Nanobody design against a Flavonifractor molybdopterin molybdenumtransferase

A phenylalanine stands out among the mostly aliphatic and polar residues of this site, where strands meet helices on molybdopterin molybdenumtransferase from Flavonifractor sp. An306. The binder is a 123-residue nanobody. All structures and binding effects described here come from computation, and none has been measured at the bench.

Target sequence, possibly one domain of the protein: MLLAARLAELGFETETAHQGDNPAAVAEAMRELLNICDVLLTTGGVSVGDKDIFHQALPLLGAERIFWRVNLKPGTPAMYSLYKGKPILSLSGNPFAAFTTFELLARPLLAALSGEEGPRWGEGVLDTPFPKASPRRRFIRGRYENGHITLPEGHASGMLASLVGCNCLAELPAGSPPAETGTRVRILLLE

Starting nanobody: QVQLQESGGGLVQAGSSLRLACAATGSLSSVDAVGWYRQAPGKQRGMVAIIDNGGRAGYADSVKGRFTISRDNAKNTVYLQMNSLKPEDTATYYCHAHNDPPNGILVVKKAYWGQGTQVTVSS

This is the structural model for those sequences.
């Protein structure tokens, strides 16, 4: 699912702008776009730090960086900034990481801006084991039906392929051991 | 840039078919995808079907096997063929064009959807 299609489901329209590789030109373009938006989202250009285009452009714009990096897997390099009170949320270029942080960070922000309730949480029992320990808080895609959660077996690499047949993100708390069948987990509902 | 207009709705009985049309006033090849959405009173808007400019289509589970999305570039129109209609398909249907490059800047604004086209399926 494209982020634009997901935003449309949530009651927002989007326009895209191509950014170049000149930080000053990007900052000026962002200043103009911030006059016509409720939220500015960026994808890519935040993973490494000082050499990334948005790490360079946002100070030139005069935006206040609120945070960079979140204690989440995937989506660690997410960054949140404000420019004259307008939110700028910068997401990883990796499709599933961008989707995960969109649902966890952008969706509550957008719900608050539109006066809607935020995303809903539930709980379920894993029917599929997850064979990795999770030192950091982790979200994985899943399918929730009738109190049970199935995790996909595939190793899908794209956002569309990652989300086929999935309706939730299952949470594994920081410090979790490999999860066995029968483990109760919280889920973020994607509806 | 691309503007879309929905048509083809109506009142039909369960089991009937309808074809919705989404006519564009700009080139459909200039957008990454066109999606059909529906909203019933008191419910959230949901995607029904989406088609990209390469012709790949995706469907909501509730309509798979009954609905088909297609595009006709010569007529600059995207269609939603709805077969085996059920009362739960009753909704206002909307179409939207999407662009979503893998990297870039997304300007997000509250959407003001048009009137759409009403589909009412009686039992």
């Amino acid at each position: 699912m494209l982020l634009a299609a997901r935003l449309a489901e949530l009651g927002f329209e989007t326009e895209t702008a191509h950014q170049g590789d000149n930080p000053a030109a990007v900052a000026e373009a962002m200043r103009e776009l911030l006059n016509i938006c409720d939220v500015l989202l960026t994808t890519g250009g935040v993973s490494v730090g000082d050499k990334d285009i948005f790490h360079q452009a946002l100070p030139l714009l005069g935006a206040e960086r609120i945070f960079w990096r979140v204690n989440l897997k995937p989506g660690t390099p997410a960054m949140y900034s404000l420019y004259k009170g307008k939110p700028i949320l910068s997401l990883s270029g990796n499709p599933f990481a961008a989707f995960t942080t969109f649902e966890l960070l952008a969706r509550p922000l957008l719900a608050a801006l539109s006066g809607e309730e935020g995303p809903r949480w539930g709980e379920g029992v894993l029917d599929t084991p997850f064979p990795k320990a999770s030192p950091r808080r982790r979200f994985i895609r899943g399918r929730y039906e009738n109190g049970h959660i199935t995790l996909p077996e595939g190793h899908a690499s794209g956002m569309l392929a990652s989300l086929v047949g999935c309706n939730c993100l299952a949470e594994l708390p920081a410090g979790s051991p490999p999860a066995e069948t029968g483990t109760r987990v919280r889920i973020l509902l994607l509806e | 840039q691309v503007q879309l207009q929905e048509s083809g709705g109506g009142l039909v009985q369960a089991g009937s078919s309808l074809r919705l049309a989404c006519a564009a006033t700009g080139s459909l090849s200039s957008v990454d995808a066109v999606g059909w959405y529906r909203q019933a009173p008191g419910k959230q808007r949901g995607m029904v079907a989406i088609i990209d400019n390469g012709g790949r289509a995706g469907y909501a589970d509730s309509v798979k096997g009954r609905f088909t999305i297609s595009r006709d570039n010569a007529k600059n129109t995207v269609y939603l063929q709805m077969n085996s209609l059920k009362p739960e398909d009753t909704a206002t249907y909307y179409c939207h064009a999407h662009n979503d490059p893998p990297n870039g800047i997304l300007v997000v604004k509250k959407a003001y959807w048009g009137q759409g086209t009403q589909v009412t399926v009686s039992s």

Numbering runs sequentially along each chain, with no antibody scheme. In the starting model, the nanobody's CDR3 threads through the site like an extra strand, with backbone hydrogen bonds to target G11, E13, E15 and A17 and to target D38, V39, L41 and T43. From the framework, Y37, M47 and W113 lie against the target helix carrying A8 and E9, and D61 forms a salt bridge with target R143. Each round mutates the template, the best nanobody so far, and is compared with it.

Round 1 tries I50L/G104T/I105G, which ranks far worse. In the template, CDR2 residue I50 only grazes target A5, while CDR3 residue G104 hydrogen-bonds through its backbone to target T43, and I105 nestles among target Q19, L33, L40 and F54. The variant cannot be placed reliably. Stripping away the isoleucine side chain and crowding the glycine position are both plausible causes, but the round does not separate them.

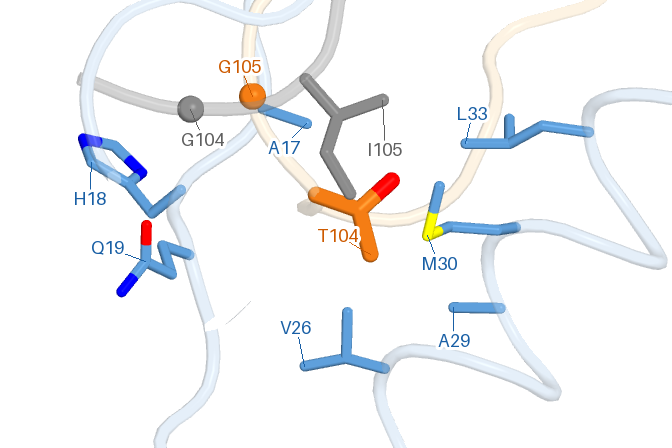
I105G and G104T near target A17, Q19 and L33, with old side chains in gray, new ones in orange and target residues in blue. Only one of the repeated predictions is pictured each time, with dashes for its possible hydrogen bonds; a bond that most other predictions lack is treated as absent in the text.

Round 2, D100S, is inferior by the score. In CDR3, D100 hydrogen-bonds to the backbone of target L3, whereas serine merely brushes target T16. A carboxylate suits the exposed backbone amides at the start of a helix, which may be what the shorter, neutral serine lacks.

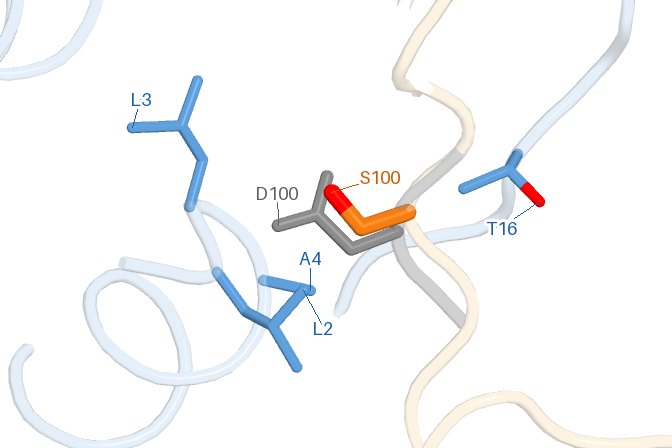
D100S with target L2, L3, A4 and T16.

In round 3, D100W also ranks worse. Tryptophan rests against target M1 and A4 but gives up the bond to L3. Added nonpolar surface apparently does not repay that loss.

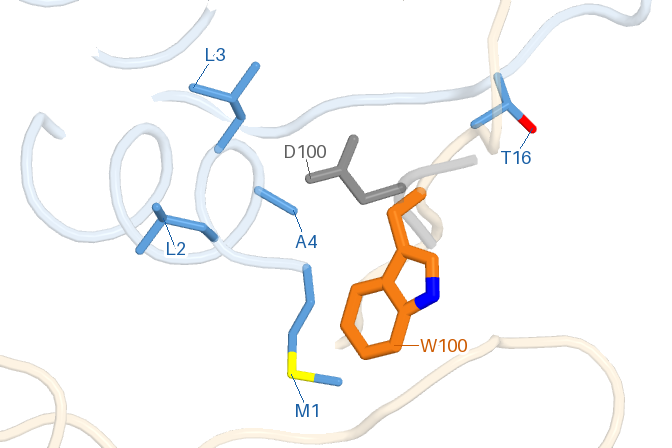
D100W with target M1, L3 and A4.

Round 4 combines G104I/V108Y/A111G and is predicted to be severely damaging. The template's V108 sits in a hydrophobic pocket of target L7, F12, V39 and L41, and its A111 lies against target F12 and E13. No dependable pose emerges for the variant. Tyrosine may overfill the pocket, isoleucine may obstruct the approach to target T43, and glycine may loosen the loop, so the blame stays shared.

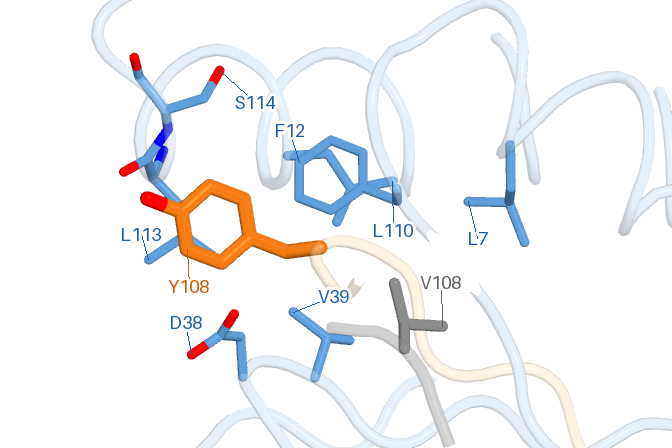
V108Y, laid onto the earlier design's pose, with target L7, F12, V39 and L110.

L106A, in round 5, is predicted to destabilize the complex greatly. Binder L106 leans on target T14 while its backbone pairs with target L41. Alanine could make the same backbone bond, yet the model no longer settles on a binding mode. This suggests that the position needs a side chain large enough to fill the space beside those strands.

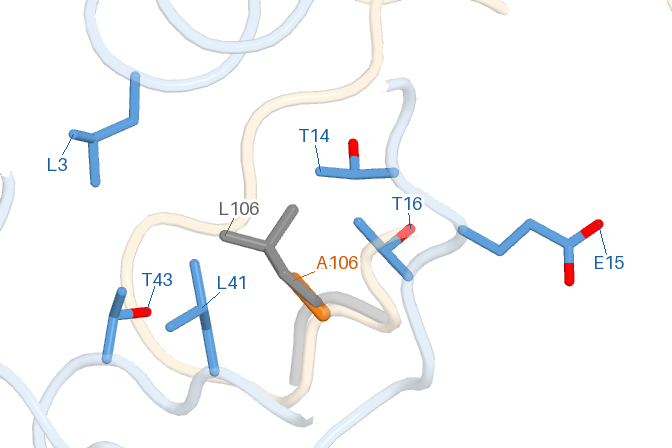
L106A with target T14, T16, L41 and T43.

Round 6 makes G104M alone, and it ranks far worse. The position's backbone bonds to target T43 give way to an uncertain pose. Every variant with a side chain here has fared badly, which suggests that the loop needs glycine's small size or its unusual backbone freedom.

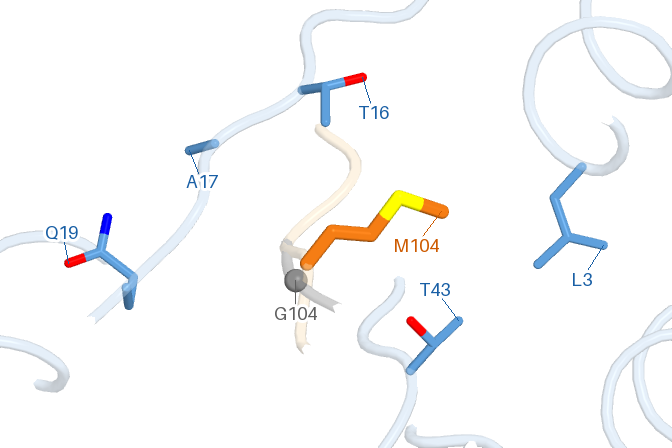
G104M with target T16, A17, Q19 and T43.

With A111V, round 7 is inferior by the score. Valine keeps alanine's backbone bond to target G11 and its contacts with F12 and E13, and presses on G11 as well. Nearby, binder K110 loses its bond to target D38 and binder K109 shifts its side-chain contact from target E13 to E15, while binder R56 gains a bond to the backbone of target S157. Branching close to the backbone may nudge this stretch out of its preferred fit.

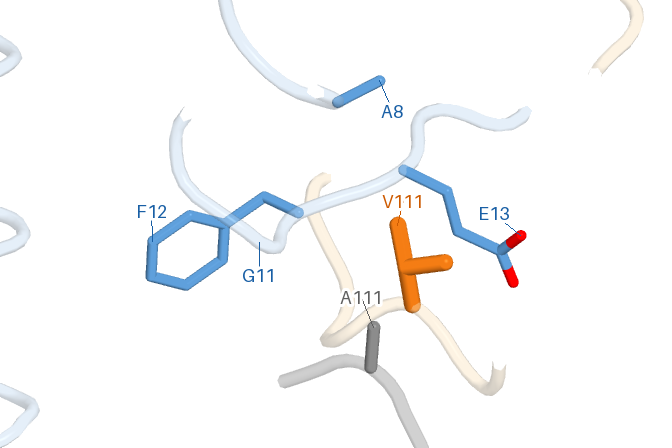
A111V with target A8, G11, F12 and E13.

Round 8 pairs D100W/N103D and ranks worse. Tryptophan again trades the bond to target L3 for contact with target M1. Aspartate at binder position 103, like asparagine, only skims the region around target T43, G44 and G93. D100W is unfavorable by itself, and N103D does not rescue it.

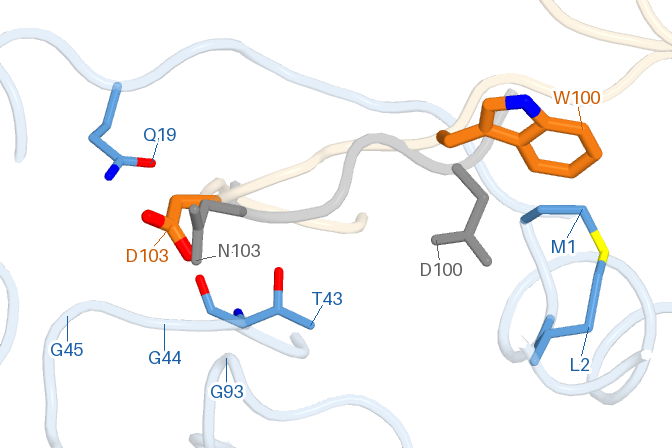
D100W/N103D with target M1, T43, G44 and G93.

Round 9 brings A111L, which is predicted to stabilize the complex. Leucine retains the interactions with target G11, F12 and E13 and extends to target A8, while binder N103 settles against target T43. Because leucine branches farther from the backbone than valine, it can probably reach the helix without disturbing the strand pairing. A111L enters the template.

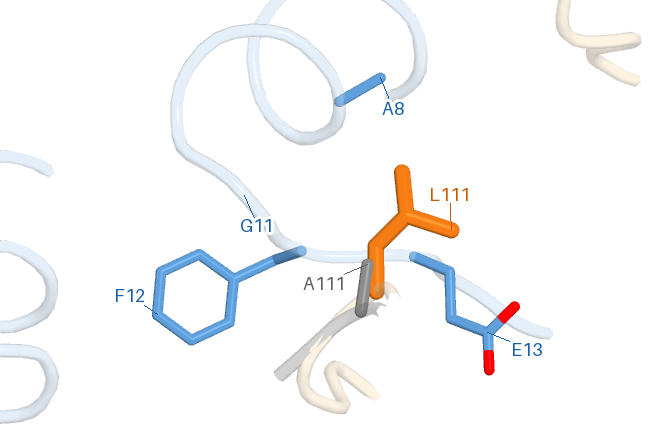
A111L with target A8, G11, F12 and E13.

K110R, in round 10, is predicted to be tolerated, with essentially no change in rank. Arginine makes the same backbone bond to target D38 as lysine and adds no firm side-chain contact, although binder L111 now touches target G11 more closely. The template keeps lysine.

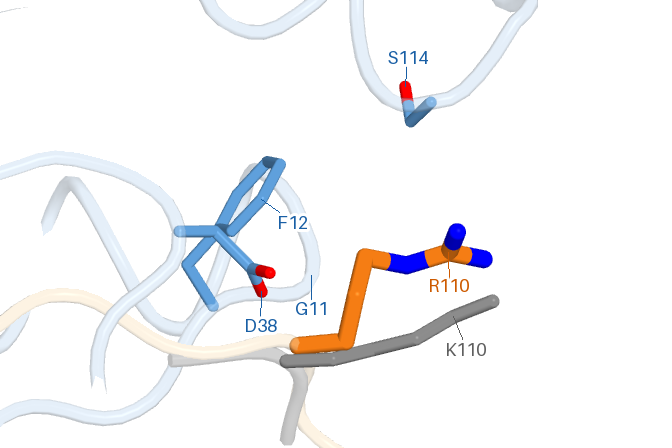
K110R with target G11, F12, D38 and S114.

In round 11, L111H is predicted to be highly damaging. Leucine's contacts with target A8, F12 and E13 are replaced by an unreliable placement of the nanobody. A rigid, polar ring is probably a poor match for the patch between A8 and F12, which accepts a flexible aliphatic chain.

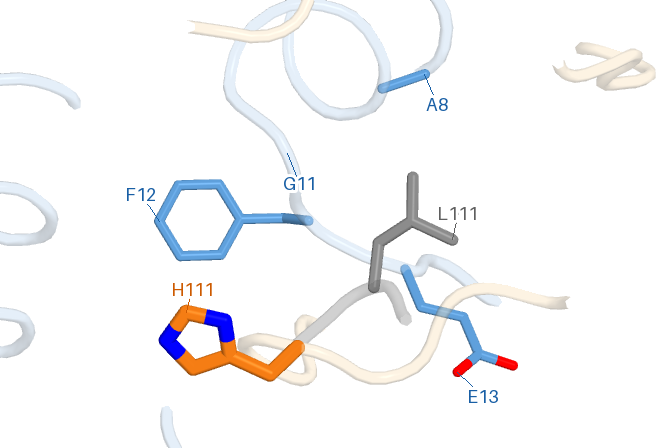
L111H with target A8, G11, F12 and E13.

Round 12 introduces P101S/L106H and is superior by the score. Histidine keeps leucine's contact with target T14 and the backbone bond to L41. It also fits against target T16, L41, T42 and T43 and hydrogen-bonds to T16 and T43. This threonine-rich surface seems to suit a side chain with both bulk and polar atoms. Serine at binder position 101 has only glancing contacts, like the proline in this template, and binder A33 newly meets target M1. The contacts point to histidine, but neither mutation is tested alone, and both are carried forward.

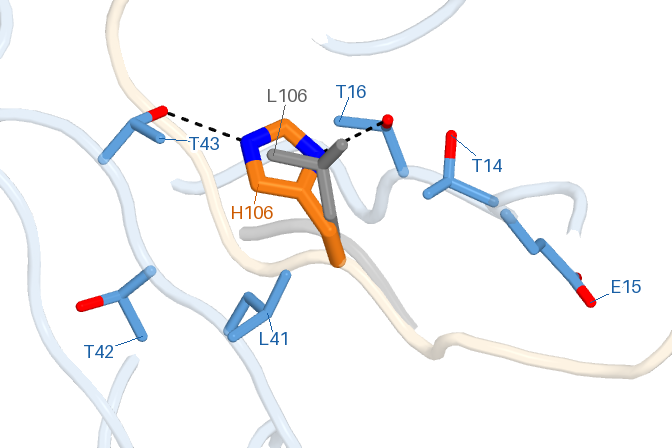
L106H with target T14, T16, L41, T42 and T43.

Round 13 applies K110R to the updated template, and it ranks better. Here lysine has only faint contacts around target G11, F12 and E13. Arginine lies against target F12 and S114, and its backbone bonds to target D38. The contrast with round 10 suggests that the mutation's value depends on how the rest of the loop is seated. R110 is kept.

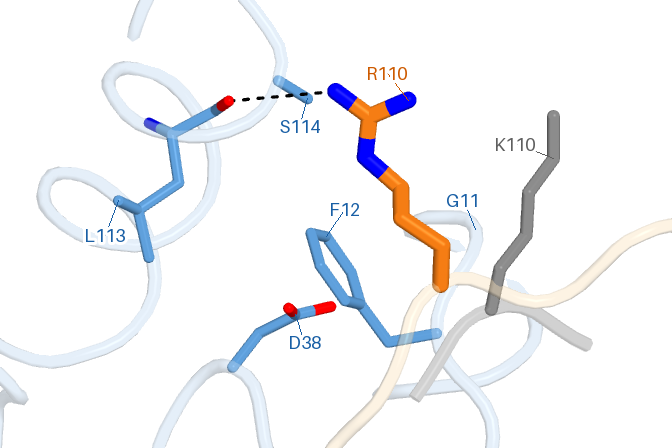
K110R with target F12, D38, L113 and S114.

V108P/L111G, in round 14, is predicted to destabilize the complex severely, and it yields no trustworthy pose. Proline lacks the amide hydrogen that binder V108 can contribute to its pairing with target D38 and V39. Glycine removes the leucine side chain from target A8 and F12. Either loss could account for the result.

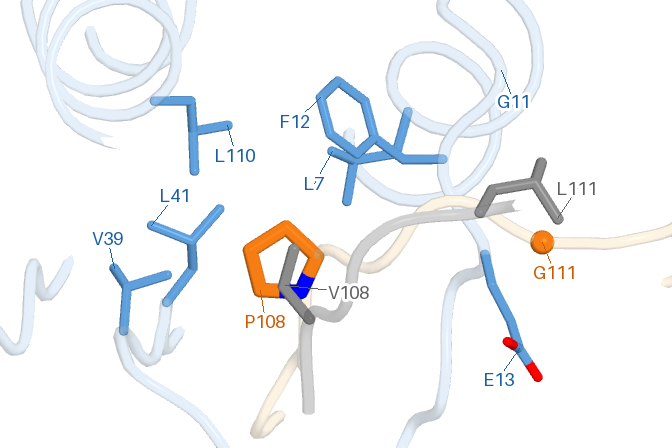
V108P/L111G with target L7, F12, V39 and L41.

Round 15 makes D52L/S101N/K109R, which is predicted to be advantageous. In CDR2, leucine reaches target M1, where aspartate had no lasting contact. Binder N101 touches target L3 and hydrogen-bonds to T16 and the backbone of A4, whereas serine was barely engaged. Binder R109 keeps lysine's backbone bond to target E13, adds a salt bridge to it and lies along target I36 and C37. Framework R45 gains bonds to the backbone of target A8 and E9, while binder P102 exchanges its bond to target T43 for contact with T16. Each mutation adds contacts, so none can take sole credit, and all three are adopted.

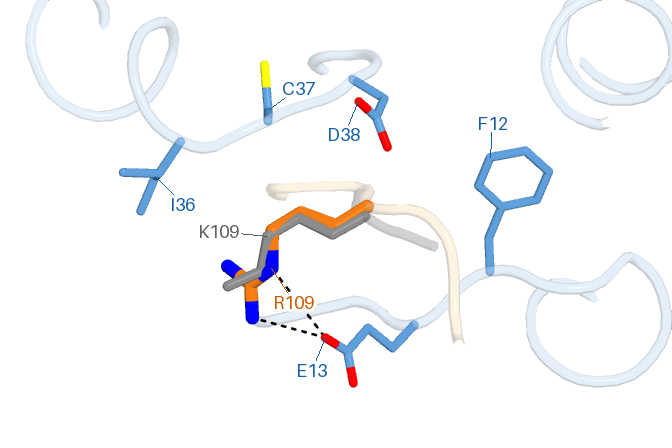
K109R with target E13, I36, C37 and D38.

This design is the best overall. It differs from the start by D52L/P101N/L106H/K109R/K110R/A111L, ranks far better, and has a confidently predicted interface.

Final nanobody: QVQLQESGGGLVQAGSSLRLACAATGSLSSVDAVGWYRQAPGKQRGMVAIILNGGRAGYADSVKGRFTISRDNAKNTVYLQMNSLKPEDTATYYCHAHNDNPNGIHVVRRLYWGQGTQVTVSS

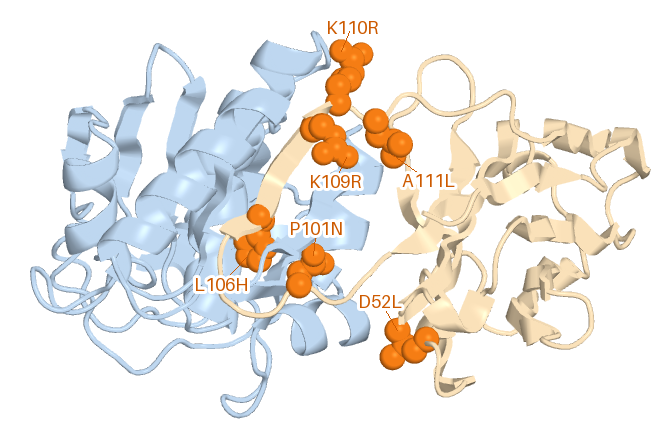
The final complex, with the target in pale blue, the nanobody in pale orange and the side chains that differ from the start as orange spheres.

For this target, the predictions favor a CDR3 whose backbone pairs with the target's strands from binder position 104 to 111. Within it they favor glycine at 104 and aliphatic residues at 105, 107 and 108 to fill the hydrophobic spaces around target L33 and F12, although those three are not tested singly. Binder position 106 appears to need bulk, and the best design has a histidine there that bonds to target T16 and T43. At binder 111, leucine best suits the patch between target A8 and F12. Around this core, the preferred nanobody retains D100, with L52 at target M1, N101 at T16, R109 at E13 and R110 at F12, the last helping only in the later template. The predictions argue against a side chain at binder 104, alanine at 106, serine or tryptophan at 100, and valine or histidine at 111. They also disfavor the tested combinations that put glycine at 105 or 111, or tyrosine or proline at 108.